Q: What is the target, and where does the binder sit?

A: It is a DUF768 domain-containing protein from Mesorhizobium. A 90-residue minibinder lies against a mostly helical site that mixes hydrophobic and charged side chains. Every structure and effect on binding here comes from computation rather than experiment.

Q: The target sequence is: MRQRAEKFLDEWIEKYDLIQGCSGRDQTEIERLAQRLIADAEAEGINETDLTEAFNDDTRYSALAGLLVPKD

The starting binder is: PPPLLPEEEQALLVEMYRRVNEVVKDADDIEGMKGVIKYFNEAMPSFSPEGKEIIIDMIRYLIKQILAAAIRQMREREAKNGKGGKKKNN

Here is the predicted structure of the unmutated complex.
Amino acid sequence: MRQRAEKFLDEWIEKYDLIQGCSGRDQTEIERLAQRLIADAEAEGINETDLTEAFNDDTRYSALAGLLVPKD
Amino acid sequence: PPPLLPEEEQALLVEMYRRVNEVVKDADDIEGMKGVIKYFNEAMPSFSPEGKEIIIDMIRYLIKQILAAAIRQMREREAKNGKGGKKKNN
């Protein structure tokens, strides 16, 4: 479930062009997007609890530490 | 094996990664996280394709944190809605 939710989020973020566009949206627009996200995720069988876990479990982001500040 | 990044890019990306980790300490600071995304998008065009990919991963992480914060704030506002409002003395 968590891997499916993360893939869903990556695709959803791309669908709404948020890489480039998120910083230009105000609070009302961001909240509208969040409501849309919840509805779109439920349509894919991903409930709000699954989304919350995916927000907190970003293995790809954590792995960047090894690429940028090597432990060796 | 280490990634194949120019040395200047690696130093900049390390600082950007550190900034992401700092701004997300206040999990409800949507404006702060938006500001970091704006800065990253302004810097990203000058990076190699490999550097851009790393910046995009950092931006994607910030977007997830912004959406999580927005959901928490909407839920909190709805819990308080009977006390809150723009005109309390109607």
């Amino acid at each position: 479930m968590r891997q499916r939710a993360e893939k869903f989020l990556d695709e959803w973020i791309e669908k709404y062009d948020l890489i480039q566009g998120c910083s230009g949206r105000d609070q009302t627009e961001i909240e509208r997007l969040a409501q849309r996200l919840i509805a779109d995720a439920e349509a894919e069988g991903i409930n709000e609890t699954d989304l919350t876990e995916a927000f907190n479990d970003d293995t790809r982001y954590s792995a960047l530490a090894g690429l940028l500040v090597p432990k060796d | 094996p280490p990634p194949l990044l120019p040395e200047e890019e690696q130093a900049l990306l390390v600082e950007m990664y550190r900034r992401v980790n700092e701004v997300v300490k206040d999990a409800d600071d949507i404006e702060g996280m938006k500001g970091v995304i704006k800065y990253f998008n302004e810097a990203m065009p000058s990076f190699s394709p490999e550097g851009k990919e790393i910046i995009i991963d950092m931006i994607r992480y910030l977007i997830k944190q912004i959406l999580a914060a927005a959901i928490r704030q909407m839920r909190e506002r709805e819990a308080k809605n009977g006390k809150g409002g723009k005109k309390k003395n109607n």

Each candidate mutates the baseline, the best binder so far. Does affinity rise or fall with threonine in place of Met58 and serine in place of Ile63?

A: It is predicted to fall. In the binder's third helix, Ile63 nestles against target Ile13, Leu18, Ile19 and Cys22. Serine loses the last two, probably underfilling a hydrophobic patch. Position 58 makes little contact either way.

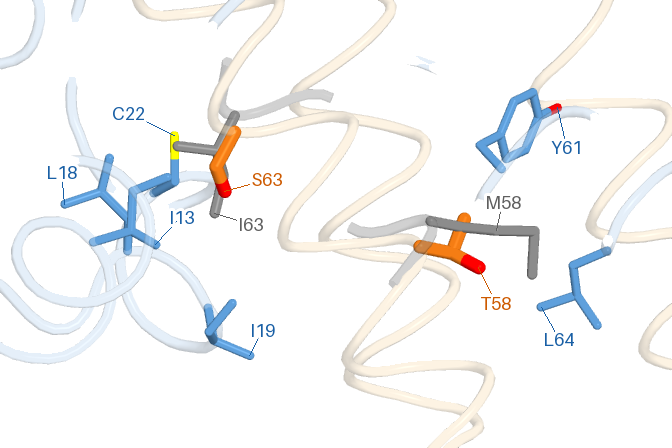
Serine in place of Ile63 and threonine in place of Met58, old side chains gray and new orange, with target Ile13, Leu18, Ile19 and Cys22 blue. The close-ups each come from a single predicted structure, whose polar contacts are dashed; the text follows the consensus of the predictions, so the two can differ.

Q: Is binding worse or better with phenylalanine in place of both Tyr17 and Ile63, and glutamate in place of Asp57?

A: Worse, in the model. Phe17 lacks the hydroxyl that bonds to target Tyr61's backbone, and binder positions 41, 56 and 63 lose target Ile19. Glu57's new salt bridge to target Arg60 apparently cannot compensate.

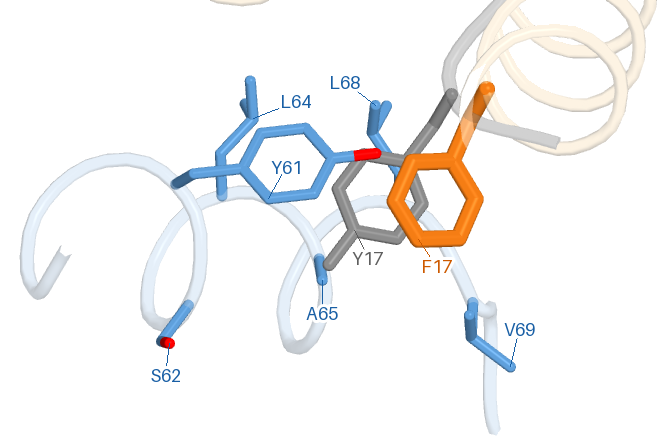
Phenylalanine in place of Tyr17, with target Tyr61, Ala65 and Leu68.

Q: Which way does affinity move with lysine in place of Ala11 and Gly85, glycine in place of Asp28 and histidine in place of Tyr61?

A: Predicted affinity stays about level. His61 adds a hydrogen bond to target Asp58, while the other positions make no lasting contact. The baseline stands.

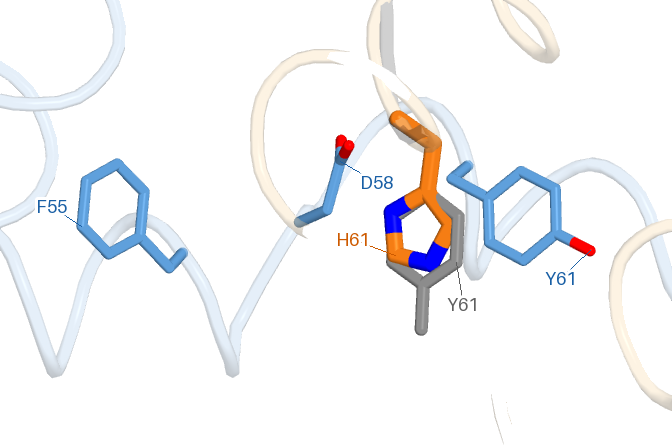
Histidine in place of binder Tyr61, with target Phe55, Asp58 and Tyr61.

Q: Is affinity lost or gained with phenylalanine in place of Ile63, arginine in place of Ile66 and methionine in place of Leu67?

A: Lost, by prediction. Met67 reaches target Trp12, but Phe63 gives up target Ile19 and Cys22. Arg66 bonds to target Arg25's backbone, while binder Lys34 stops doing so. The larger side chains may unsettle the fit.

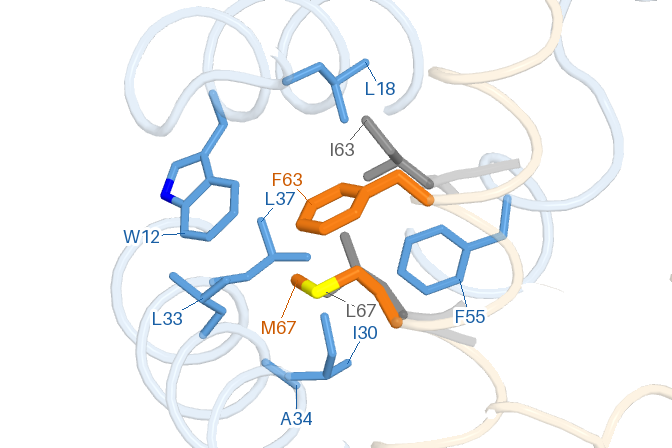
Methionine in place of Leu67 and phenylalanine in place of Ile63, with target Trp12, Leu18 and Leu33.

Q: Does binding worsen or improve with glycine in place of Asn41, phenylalanine in place of Lys64 and isoleucine in place of Leu67?

A: Neither, as modelled. The hydrogen bond to target Ile19 and a salt bridge to target Asp10 go, but Phe64 and Ile67 preserve their predecessors' hydrophobic contacts, which may suffice.

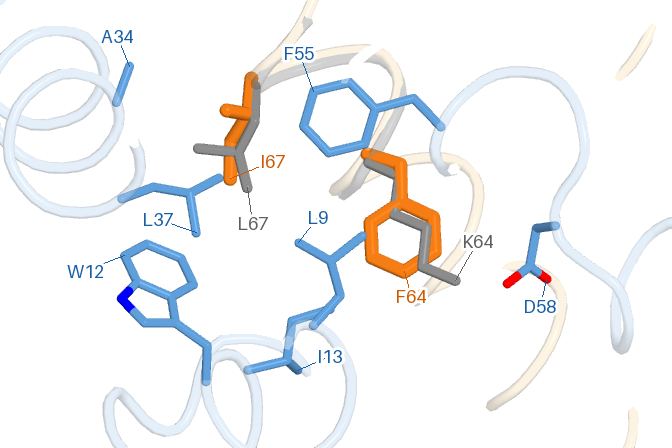
Phenylalanine in place of Lys64 and isoleucine in place of Leu67, with target Leu9, Trp12 and Phe55.

Q: Where does affinity go with tyrosine in place of Lys34, isoleucine in place of Arg60 and serine in place of Ala70?

A: Downward, the model says. Tyr34 keeps the bond to target Arg25, but Ile60 cannot pair with target Asp10, and binder Ile37 and Ile66 lose packing. Position 70 only grazes the target. No single cause is isolated.

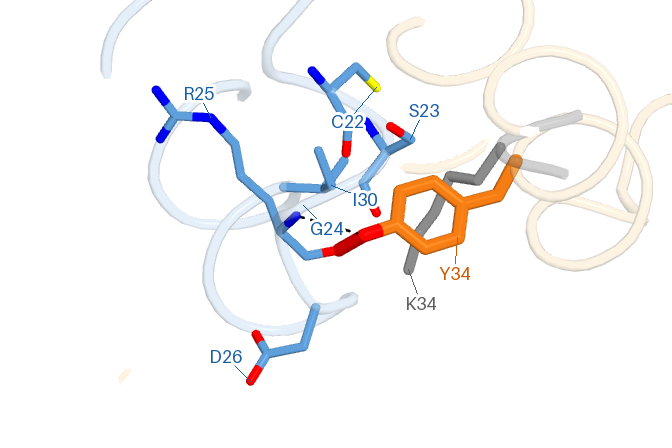
Tyrosine in place of Lys34, with target Cys22, Ser23 and Arg25.

Q: Does the candidate with isoleucine in place of Arg60 and Tyr61, and glutamine in place of Met74, lose or gain affinity?

A: Neither is predicted. Ile60 again drops the salt bridge and meets target Ile19. Ile61 reaches target Leu64 and Gln74 hydrogen-bonds to target Gln35, perhaps balancing the losses.

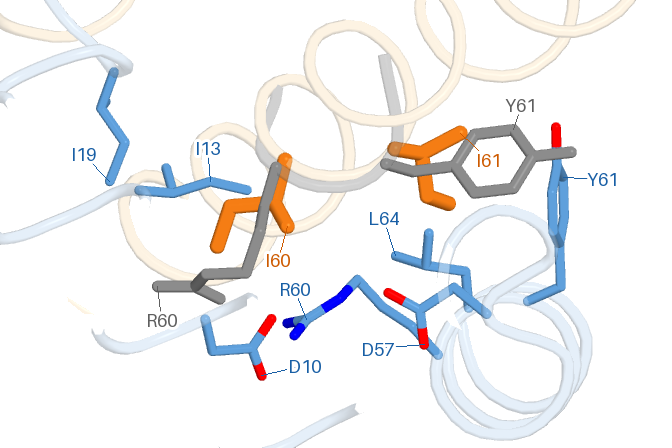
Isoleucine in place of binder Arg60 and Tyr61, with target Asp10, Ile19 and Leu64.

Q: Is binding worse or better with valine in place of Leu5, phenylalanine in place of Gln10, glutamine in place of Arg60 and valine in place of Ala68?

A: Computed binding is about the same. Gln60 hydrogen-bonds to target Arg60, relieving a like-charge encounter, which may offset the lost salt bridges to target Asp10. Phe10 trades a hydrogen bond for packing at target Leu68.

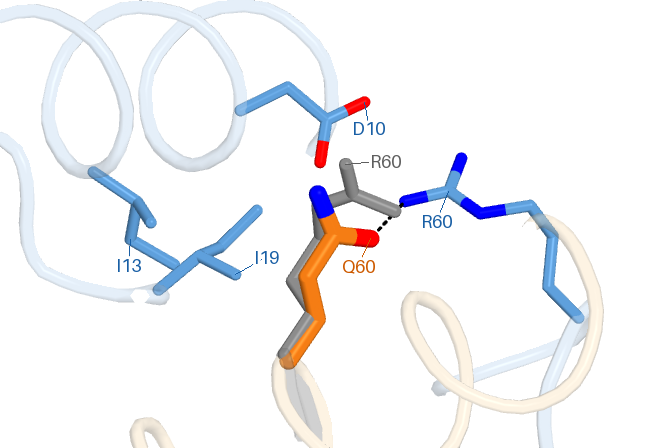
Glutamine in place of binder Arg60, with target Asp10, Ile19 and Arg60.

Q: Which direction does affinity take with arginine in place of Val14 and threonine in place of Ile56?

A: It stays put in the model. Arg14 adds a hydrogen bond to target Leu68's backbone, and Thr56 still touches target Ile19. Hydrogen bonds compete with water, so the addition may be worth little.

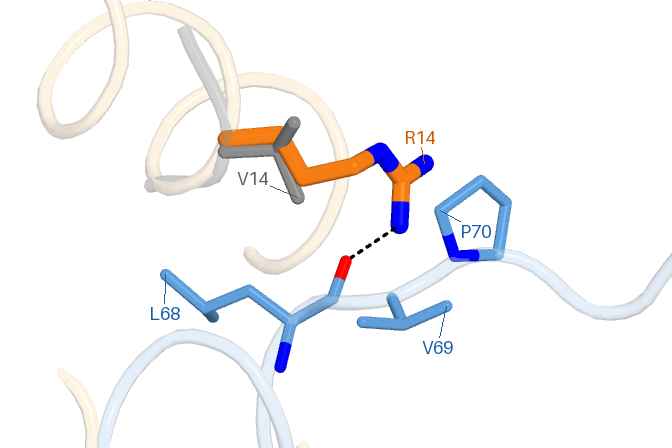
Arginine in place of Val14, with target Leu68, Val69 and Pro70.

Q: Is affinity lost or gained with methionine in place of Lys64 and arginine in place of Met74?

A: Neither, by prediction. Met64 retains only target Phe55, and Arg74 only target Gln35. New packing from binder Gln10, Ala70 and Ile71 may make up the difference.

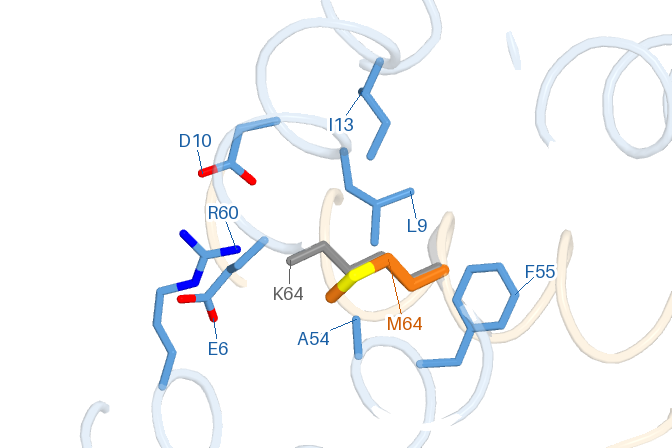
Methionine in place of Lys64, with target Asp10, Ile13 and Phe55.

Q: Does binding worsen or improve with isoleucine in place of Val14, alanine in place of Ile56, glutamine in place of Ile71 and lysine in place of Met74?

A: Little change is expected. Gln71 loses target Phe55 but hydrogen-bonds to target Gln35. Ala56 scarcely reaches target Ile19, which binder Arg60 now touches. These exchanges seem to cancel.

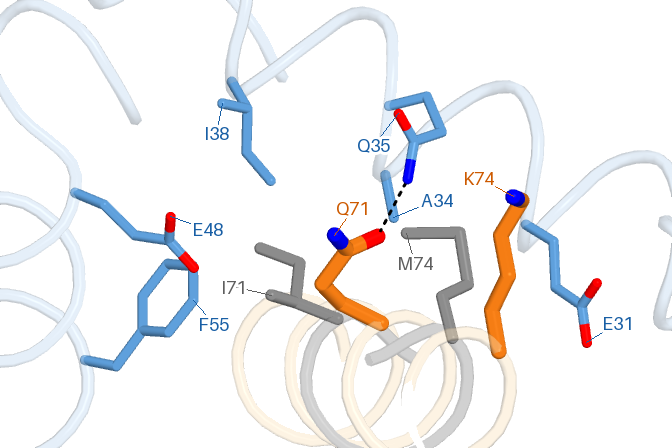
Glutamine in place of Ile71 and lysine in place of Met74, with target Glu31, Gln35 and Ile38.

Q: Which way does affinity move with threonine in place of Val20 and arginine in place of Met44?

A: Upward, as predicted by the model, and both mutations enter the baseline. Thr20, in the first helix, rests against target Tyr61 as valine does. Arg44, in the second, merely brushes target Ile19 and Gln20. Binder Gln10 gains a bond to target Leu67's backbone, but the contacts offer no clear explanation.

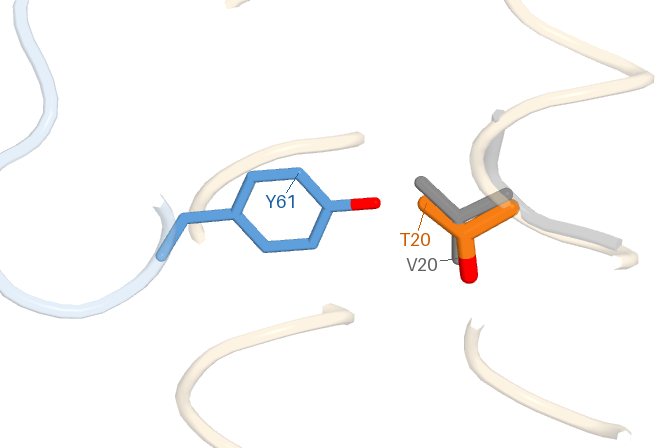
Threonine in place of Val20, with target Tyr61.

Q: Does that baseline lose or gain affinity with threonine in place of Asn21 and leucine in place of Lys34?

A: It loses predicted affinity. Thr21 still hydrogen-bonds to target Tyr61, whereas Leu34's nonpolar side chain cannot bond to target Arg25's backbone, a plausible contributor.

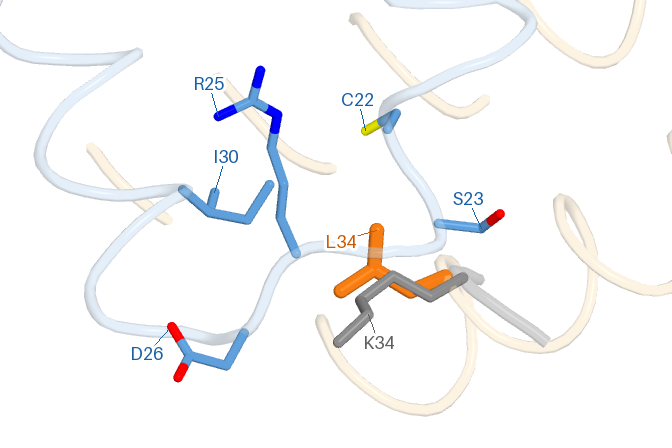
Leucine in place of Lys34, with target Ser23, Arg25 and Ile30.

Q: Is binding worse or better with glutamine in place of Glu8, methionine in place of Ile54, histidine in place of Tyr61 and valine in place of Ile63?

A: Better, as computed, and all four are carried forward. Met54 spans target Leu64 and Leu68, where the baseline's isoleucine meets only the former. Val63 keeps target Ile13, Leu18 and Cys22, and Gln8 stays off the interface. His61 bonds to target Asp58, as it does in an earlier neutral candidate, so the gain may depend on the other mutations.

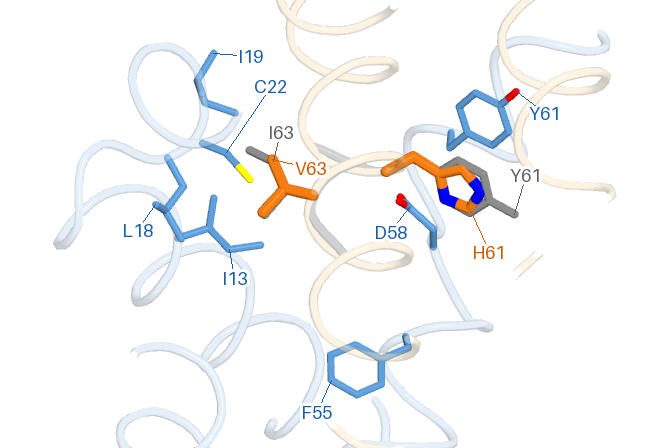
Valine in place of Ile63 and histidine in place of binder Tyr61, with target Ile13, Cys22 and Asp58.

Q: Where does affinity go with isoleucine in place of His61 and arginine in place of Ala68?

A: Downward, by prediction. Arg68 gains a hydrogen bond to target Asn56, but Ile61 forfeits the one to target Asp58. Binder Thr20, Asn21 and Met58 also lose contacts with target Tyr61, suggesting a wider disturbance.

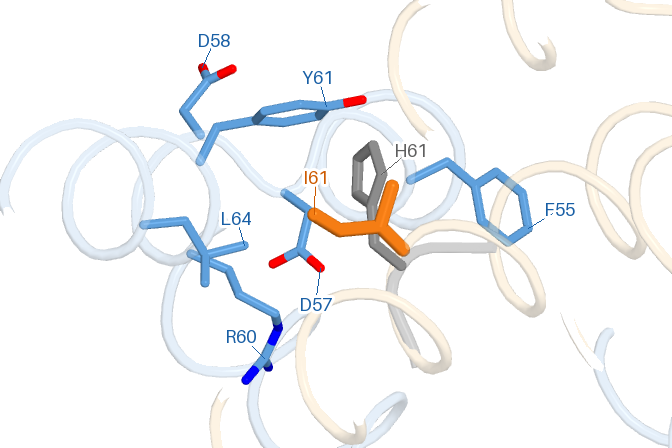
Isoleucine in place of His61, with target Asp58, Arg60 and Tyr61.

Q: Is affinity lost or gained with tyrosine in place of Met54, alanine in place of Arg60, tryptophan in place of Leu67 and methionine in place of Gln73?

A: The predicted loss is large. Trp67 touches more of the target yet leaves target Phe55, so its bulk may fit poorly. Ala60 sheds most of arginine's packing, and Met73 loses the hydrogen bond to target Gln27. The blame may be shared.

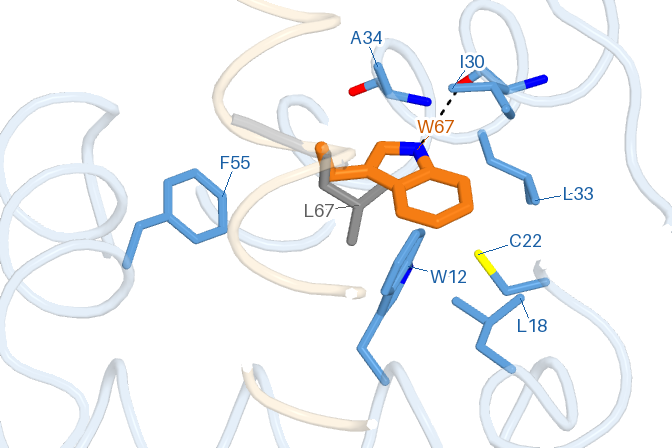
Tryptophan in place of Leu67, with target Trp12, Ile30, Leu33 and Phe55.

Q: Does binding worsen or improve with serine in place of Pro1, proline in place of Val14 and alanine in place of Lys80?

A: It improves in the model, and this candidate becomes the baseline. Pro14 lies against target Leu68 just as valine does, and the other two positions have no stable contact. The contacts leave this gain unexplained.

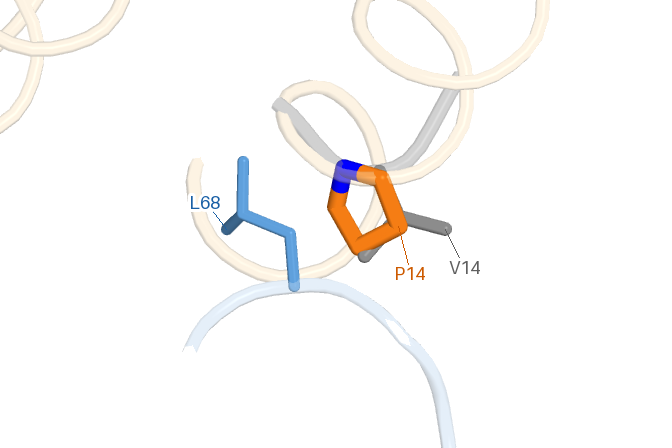
Proline in place of Val14, with target Leu68.

Q: Which direction does affinity take with threonine in place of both Val63 and Leu67?

A: Predicted affinity drops. Thr63 loses target Cys22 and Thr67 loses target Leu37. Small, hydroxyl-bearing side chains probably suit this hydrophobic surface poorly.

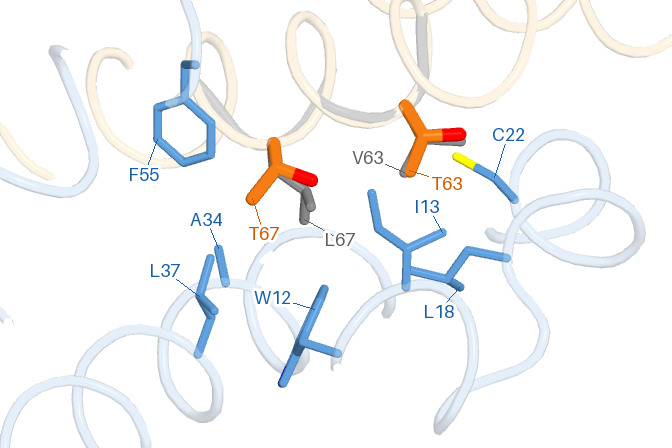
Threonine in place of Leu67 and Val63, with target Cys22, Leu37 and Phe55.

Q: Which design is best overall?

A: The current baseline, predicted to bind far better than the start. It carries Ser1, Gln8, Pro14, Thr20, Arg44, Met54, His61, Val63 and Ala80.

Its sequence is: SPPLLPEQEQALLPEMYRRTNEVVKDADDIEGMKGVIKYFNEARPSFSPEGKEMIIDMIRHLVKQILAAAIRQMREREAANGKGGKKKNN

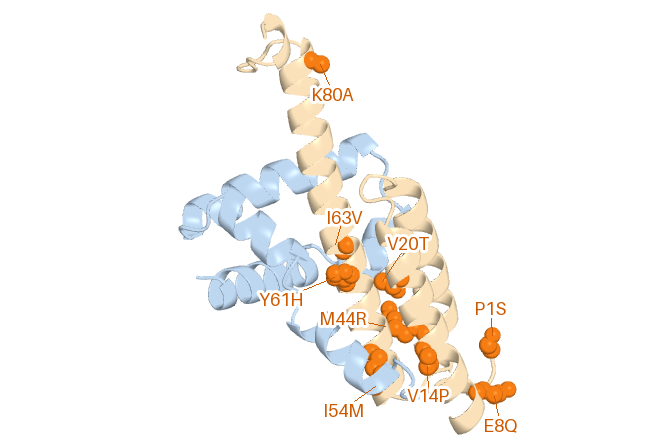
The final complex, target pale blue and binder pale orange, with side chains that differ from the start as orange spheres.

Q: What does this target want from a binder?

A: The predictions favor a third helix with medium-sized aliphatic side chains at its center: valine or isoleucine at 63 against target Ile13, Leu18 and Cys22, and leucine, or perhaps isoleucine, at 67 against target Ala34, Leu37 and Phe55. Small polar or bulky aromatic residues there appear only in losing candidates, though never as lone mutations.

Around that center, the favored binder covers target Leu64 and Leu68 with Tyr17 and Met54, and hydrogen-bonds through Lys34 to target Arg25, Asn21 to target Tyr61 and His61 to target Asp58. Binder positions 56, 64 and 74 seem more forgiving. The predictions argue against tyrosine or leucine at 34, and against assuming that extra contacts mean a better fit.